# Designing a minibinder for a sulfur carrier protein, one edit at a time

The target is the sulfur carrier subunit of molybdopterin synthase from Nitrosomonadales, a small protein that supplies sulfur for making the molybdenum cofactor.

The site consists mostly of strands and loops, where hydrophobic side chains lie among polar and charged ones. A 65-residue minibinder meets it with two helices. All structures and outcomes here are computed predictions, untested by experiment.

Target sequence: MQIKILYFGRPSENLKLSDEMVEVPSDISTLSELLAWLRLRGDNWAQELTEARVRCAINQEFSAWTAEIRDKDEVALFSPISGG

Starting binder sequence: PPLTGEERRILVGRSQRIVRASIRALELINRLARAGKISPRVDRILKRAAERALYGAEQFVEEHQ

The predicted pose of the binder on its target:
Amino acid sequence: MQIKILYFGRPSENLKLSDEMVEVPSDISTLSELLAWLRLRGDNWAQELTEARVRCAINQEFSAWTAEIRDKDEVALFSPISGG
Amino acid sequence: PPLTGEERRILVGRSQRIVRASIRALELINRLARAGKISPRVDRILKRAAERALYGAEQFVEEHQ
């Protein structure tokens, strides 16, 4: 399935990426699973993308980590830029 | 006084619209920056303003949903 991922706030700054189109493996179906898959990219990704620090939205609507993702969804991942 | 169920529903709905508008604004700022239409400094200023609105609205939805 193909989705667009938008990064805002600290993830965007630290990963140096504002958005990307990704082909998501067919066995990934929830935002939680998507996040875990993105975290496998490397240590910086695993450090920045945790469910405790990051919030998510699907198609501009705030969503729970248990929410399903579908083909052509737009997923936003964001967290406030904390002090320090 | 505490919010009625109707008042809570109205305010949650308004907050969701703010989330939607804030994300759309951030997408526009990204497009403008990528096209070279705004400087990196302006990009940062505008993004922080939209992010503040996004996080405030998100927190309200999370607390009252």

Each variant makes one edit to the binder, starting from the best design so far.

## 1. What does Y55A do on helix 2?

Binder Y55 lies against target F78, S79 and P80, and hydrogen-bonds to the S79 backbone.

Prediction: The variant comes out ahead, and Y55A is kept. Alanine touches target I81 instead, while binder R24 gains a hydrogen bond to target Q60 and binder E51 meets target F8. Removing the ring may let the helices settle more comfortably.

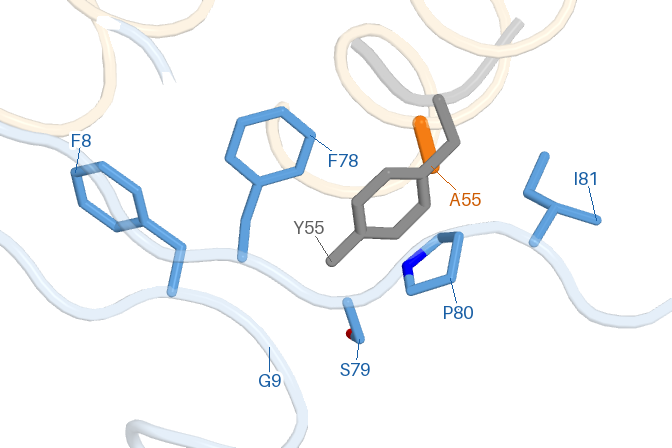
Y55A near target F78, S79, P80 and I81, with the old side chain gray, the new one orange and target residues blue. The close-ups each come from a single predicted structure, whose polar contacts are dashed; the text counts only contacts that most of the models share.

## 2. How does R24H fare on helix 1?

Binder R24 rests against target Q60 and hydrogen-bonds to it.

Prediction: The predicted effect is negative, so R24 stays. Histidine only grazes Q60, probably because it lacks arginine's reach.

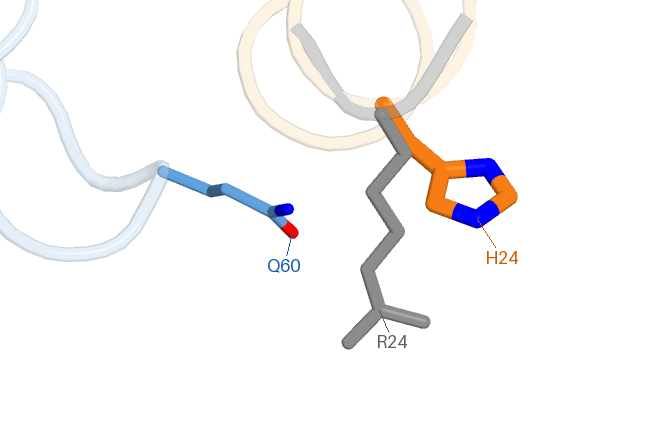
R24H beside target Q60.

## 3. What happens when E58I removes a charge?

On helix 2, binder E58 touches target F62 and F78 and forms a salt bridge with target R55.

Prediction: Predicted binding is improved, and E58I carries forward. Isoleucine gives up the bridge but keeps both rings, which plausibly prefer a nonpolar neighbor. Binder E62 now touches target R55 and F62, although the contacts gained with Y55A disappear.

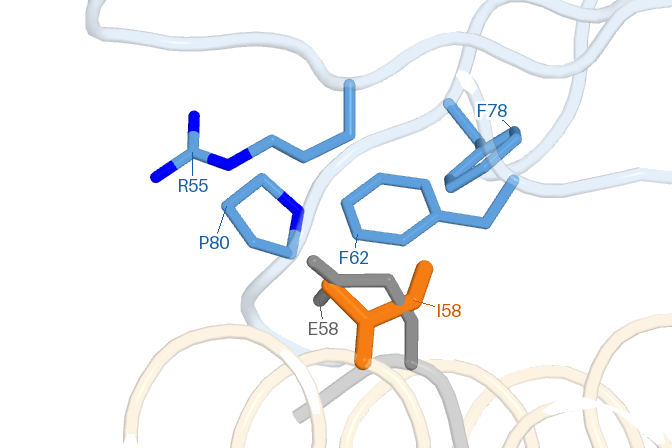
E58I among target R55, F62, F78 and P80.

## 4. What does the charge reversal E51K do?

Binder E51, on helix 2, hydrogen-bonds to the backbone of target G9 but sits near the similarly charged target E13.

Prediction: The edit is predicted to impair binding and is dropped. Lysine hardly contacts G9 or E13, so it seems to surrender one interaction without establishing another.

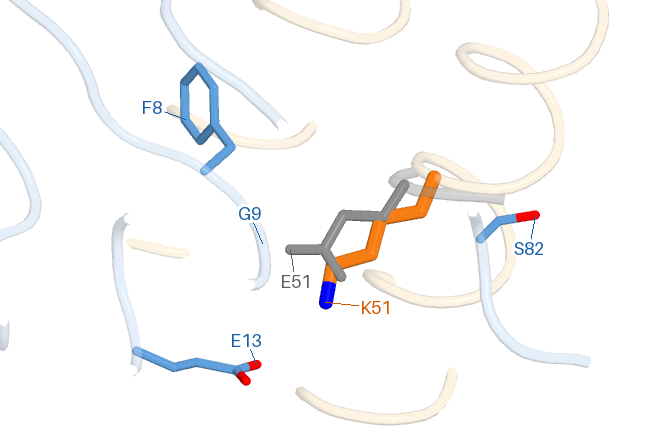
E51K with target F8, G9, E13 and S82.

## 5. How does the site respond to R20L?

Binder R20, on helix 1, lies along target Q60 and E61, making a salt bridge with the latter.

Prediction: Predicted binding is sharply reduced, and R20 stays. The binder cannot be placed reliably, leaving no new contacts to interpret. A greasy side chain may be a poor match for this polar loop.

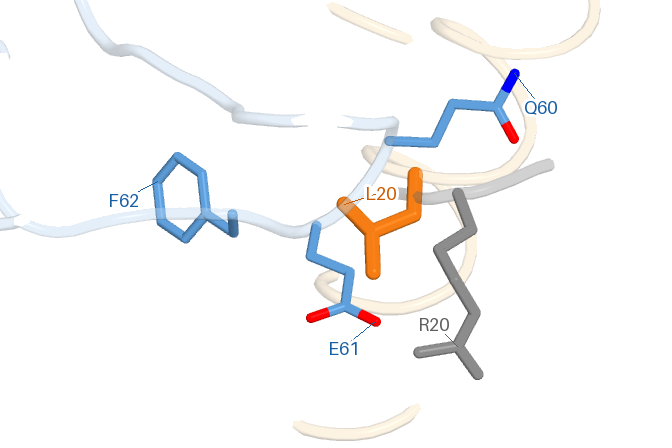
R20L near target Q60, E61 and F62.

## 6. What comes of adding a ring with L54F?

Binder L54, on helix 2, sits against target F78.

Prediction: This variant comes out behind and is set aside. Phenylalanine still touches F78, and binder E51 is no longer close to the like charge of target E13. These contacts do not explain the setback.

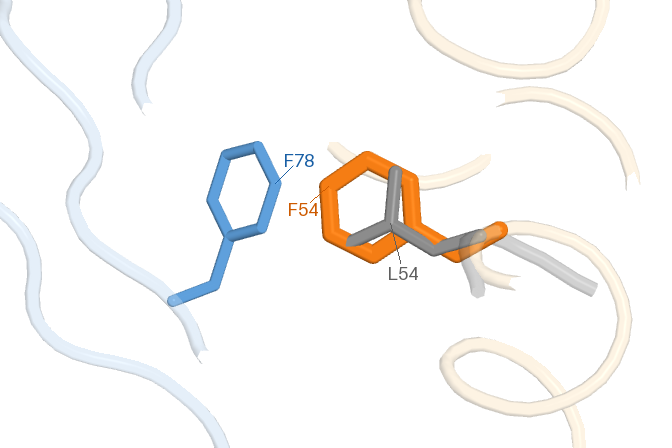
L54F beside target F78.

## 7. What about L54W?

The same binder leucine, whose only partner is target F78, now becomes tryptophan.

Prediction: The predicted effect is negative, and leucine remains. Tryptophan reaches target F78, S79 and P80, while binder R24 hydrogen-bonds to target Q60 and binder E51 touches target I81. Broader contact need not mean a better fit, and shape may matter more here.

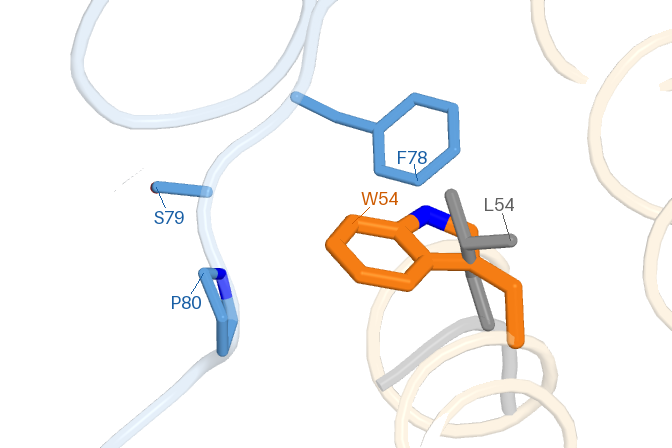
L54W with target F78, S79 and P80.

## 8. What does a longer side chain do in I23M?

In the best design so far, binder I23 on helix 1 touches target Q60.

Prediction: Predicted binding is reduced, so I23 stays. Methionine keeps Q60 and adds target A57, A76 and F78. The contacts offer no clear cause, though holding a flexible side chain in place may carry a cost.

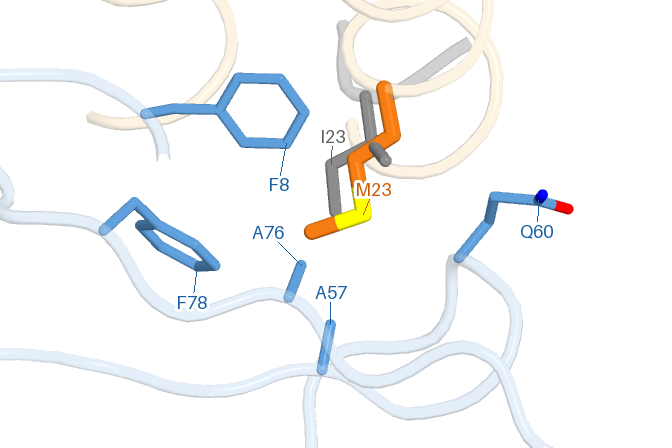
I23M among target F8, A57, Q60, A76 and F78.

## 9. How does E27K affect the interface?

Binder E27, on helix 1, touches target L6, hydrogen-bonds to target Q60 and lies near another acid, target E74.

Prediction: The edit is predicted to improve binding and is kept. Lysine retains L6 and forms a salt bridge with E74, likely turning repulsion into attraction. Binder R24 regains its hydrogen bond to target Q60, and binder A55 again touches target I81.

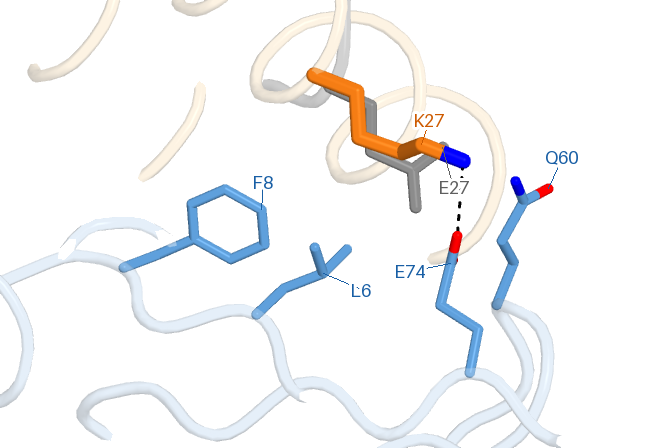
E27K with target L6, F8, Q60 and E74.

## 10. What follows from Q16K?

Binder Q16, on helix 1, leans on target F62 and hydrogen-bonds to its backbone.

Prediction: The variant comes out ahead and becomes the best design so far. Lysine has no stable target partner, but the salt bridge from binder R20 to target E61, which comes and goes across these models, is back. The benefit may be indirect, perhaps from extra positive charge near that acid.

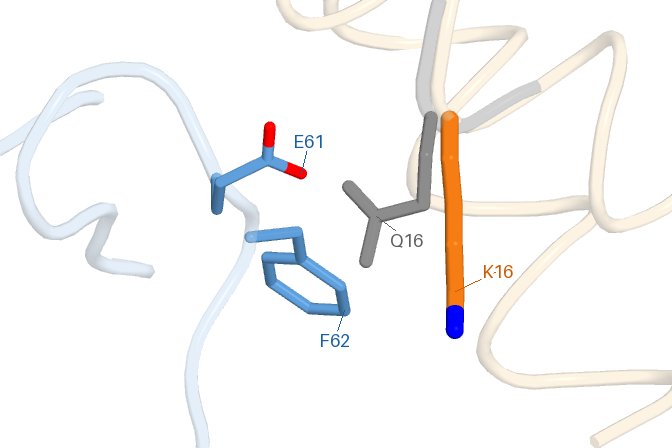
Q16K near target E61 and F62.

## 11. What if R20E swaps a base for an acid?

Binder R20 contacts target Q60 and pairs its charge with target E61.

Prediction: Predicted binding is reduced, and arginine is retained. Glutamate touches both residues without the salt bridge, and probably repels E61. Binder R24 also loses its hydrogen bond to target Q60, and packing shifts elsewhere.

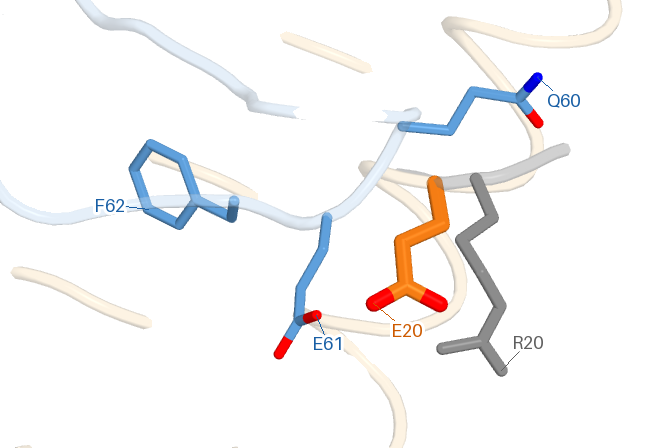
R20E alongside target Q60, E61 and F62.

## 12. Does removing a methyl group with A55G matter?

Binder A55 nestles against P80 and I81 in a target loop.

Prediction: Predicted binding is essentially unchanged, so alanine stays. Glycine just brushes P80, while binder E51 gains packing against target G9. The methyl group's contacts appear to contribute little overall.

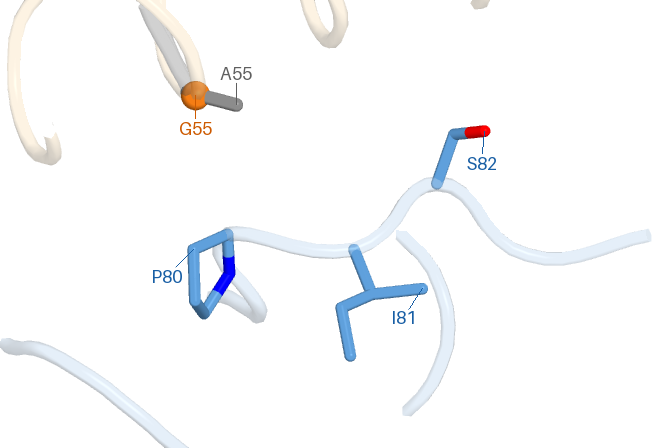
A55G near target P80, I81 and S82.

## 13. How does E62T play out?

Near the end of helix 2, binder E62 touches target F62 and makes a salt bridge with target R55.

Prediction: The variant comes out behind, and E62 stays. Threonine loses the bridge and scarcely reaches F62, suggesting that glutamate's length and charge are useful here.

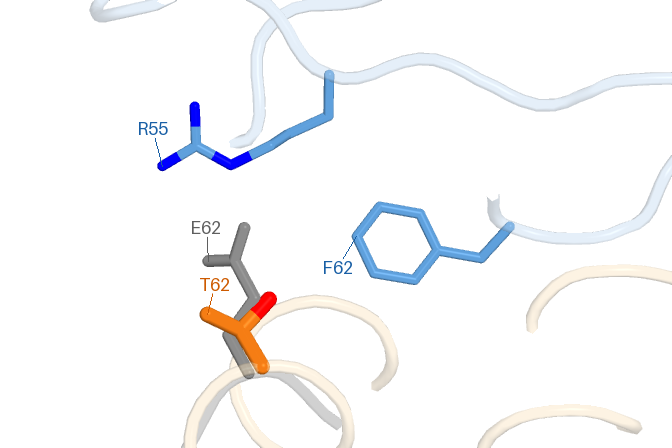
E62T beside target R55 and F62.

## 14. What does moving a branch point do in L54I?

Binder L54 still rests on target F78, and isoleucine offers the same atoms in a different arrangement.

Prediction: The predicted effect is negative, so the edit is dropped. Isoleucine keeps F78, but binder E62 loses its packing against target F62. Branching next to the backbone suits helices less well and may shift this one.

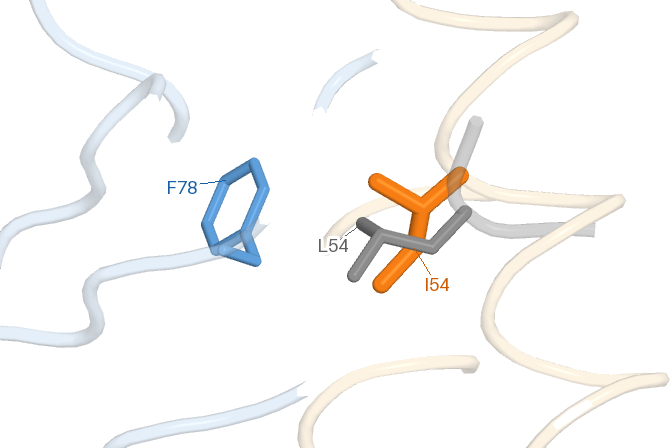
L54I next to target F78.

## 15. What happens when I58A trims a side chain?

Binder I58 contacts the rings of target F62 and F78.

Prediction: The predicted effect is positive, and I58A is kept. Alanine still touches both rings. Binder E51 gains packing against target G9 and binder Q59 against target I81, though binder R20 loses its salt bridge. A smaller residue may let helix 2 sit closer.

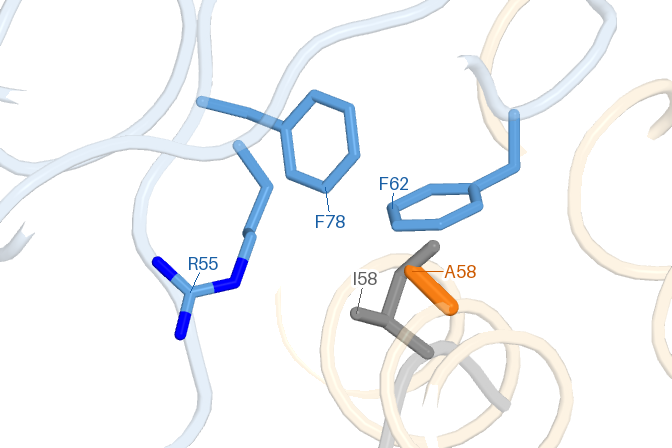
I58A with target R55, F62 and F78.

## 16. How does R34H compare?

Binder R34, on helix 1, hydrogen-bonds to target S18 and forms a salt bridge with target D19.

Prediction: The two designs come out about level, and R34 stays. Histidine keeps the hydrogen bond but loses the bridge, which therefore seems dispensable.

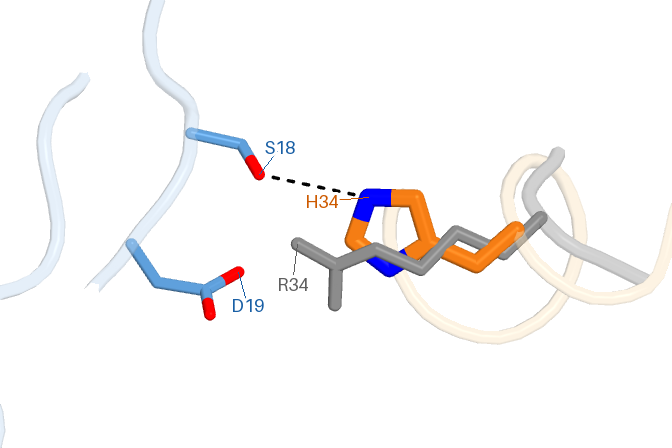
R34H near target S18 and D19.

## 17. What does a nonpolar residue do in E51L?

Binder E51 now touches target F8 and G9, hydrogen-bonds to the G9 backbone and remains near target E13.

Prediction: Predicted binding is about unchanged, so E51 remains. Leucine keeps only F8, and binder Q59 loses touch with target I81. Nonpolar packing and relief from charge repulsion may offset the missing hydrogen bond.

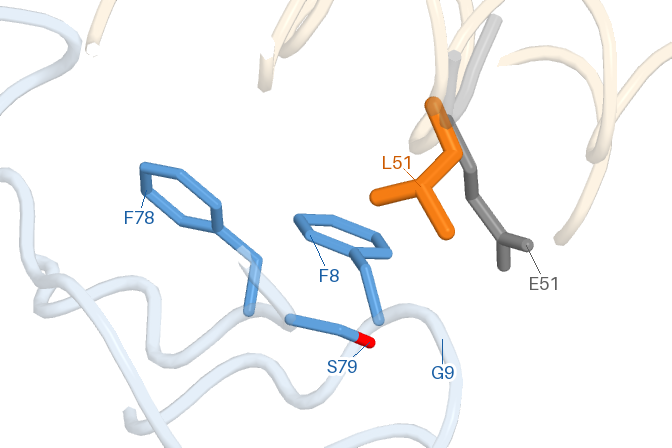
E51L among target F8, G9, F78 and S79.

## What does this target want from a binder?

The best design overall is variant 15, which comes out far ahead of the start in the prediction and has a confidently modelled interface. Relative to the start, it carries Q16K, E27K, Y55A and E58A.

Final binder sequence: PPLTGEERRILVGRSKRIVRASIRALKLINRLARAGKISPRVDRILKRAAERALAGAAQFVEEHQ

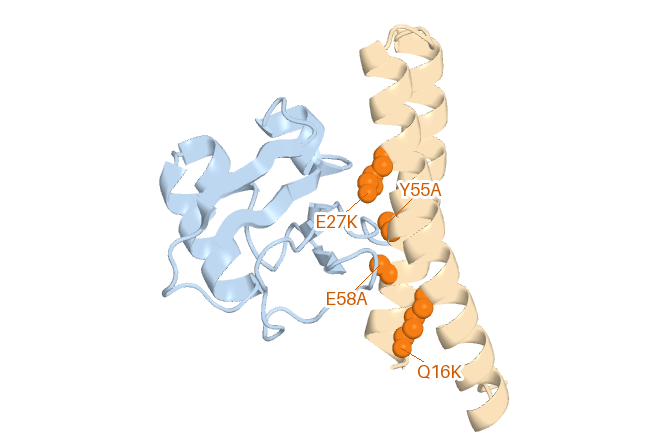
The final complex, with the target pale blue, the binder pale orange and side chains that differ from the start as orange spheres.

On binder helix 1, the predictions favor long, positively charged side chains: K27 opposite target E74, and R20 and R24 at the loop bearing target Q60 and E61. Binder K16 is favored even without a steady contact. Among the helix's nonpolar residues, L26 covers target F8, and isoleucine is preferred to methionine at position 23.

On binder helix 2, they favor leucine at 54 against target F78, a small residue at 55 beside target P80 and I81, and alanine at 58 against target F62 and F78. Glutamate at binder position 62 supplies a partner for target R55.

There is some freedom at binder positions 34 and 51, which tolerate histidine and leucine respectively. The predictions argue against aromatic rings at 54, tyrosine at 55, lysine at 51, acids at 20, 27 or 58, and the shorter side chains tried at 24 and 62. Above all, they disfavor leucine in place of binder R20.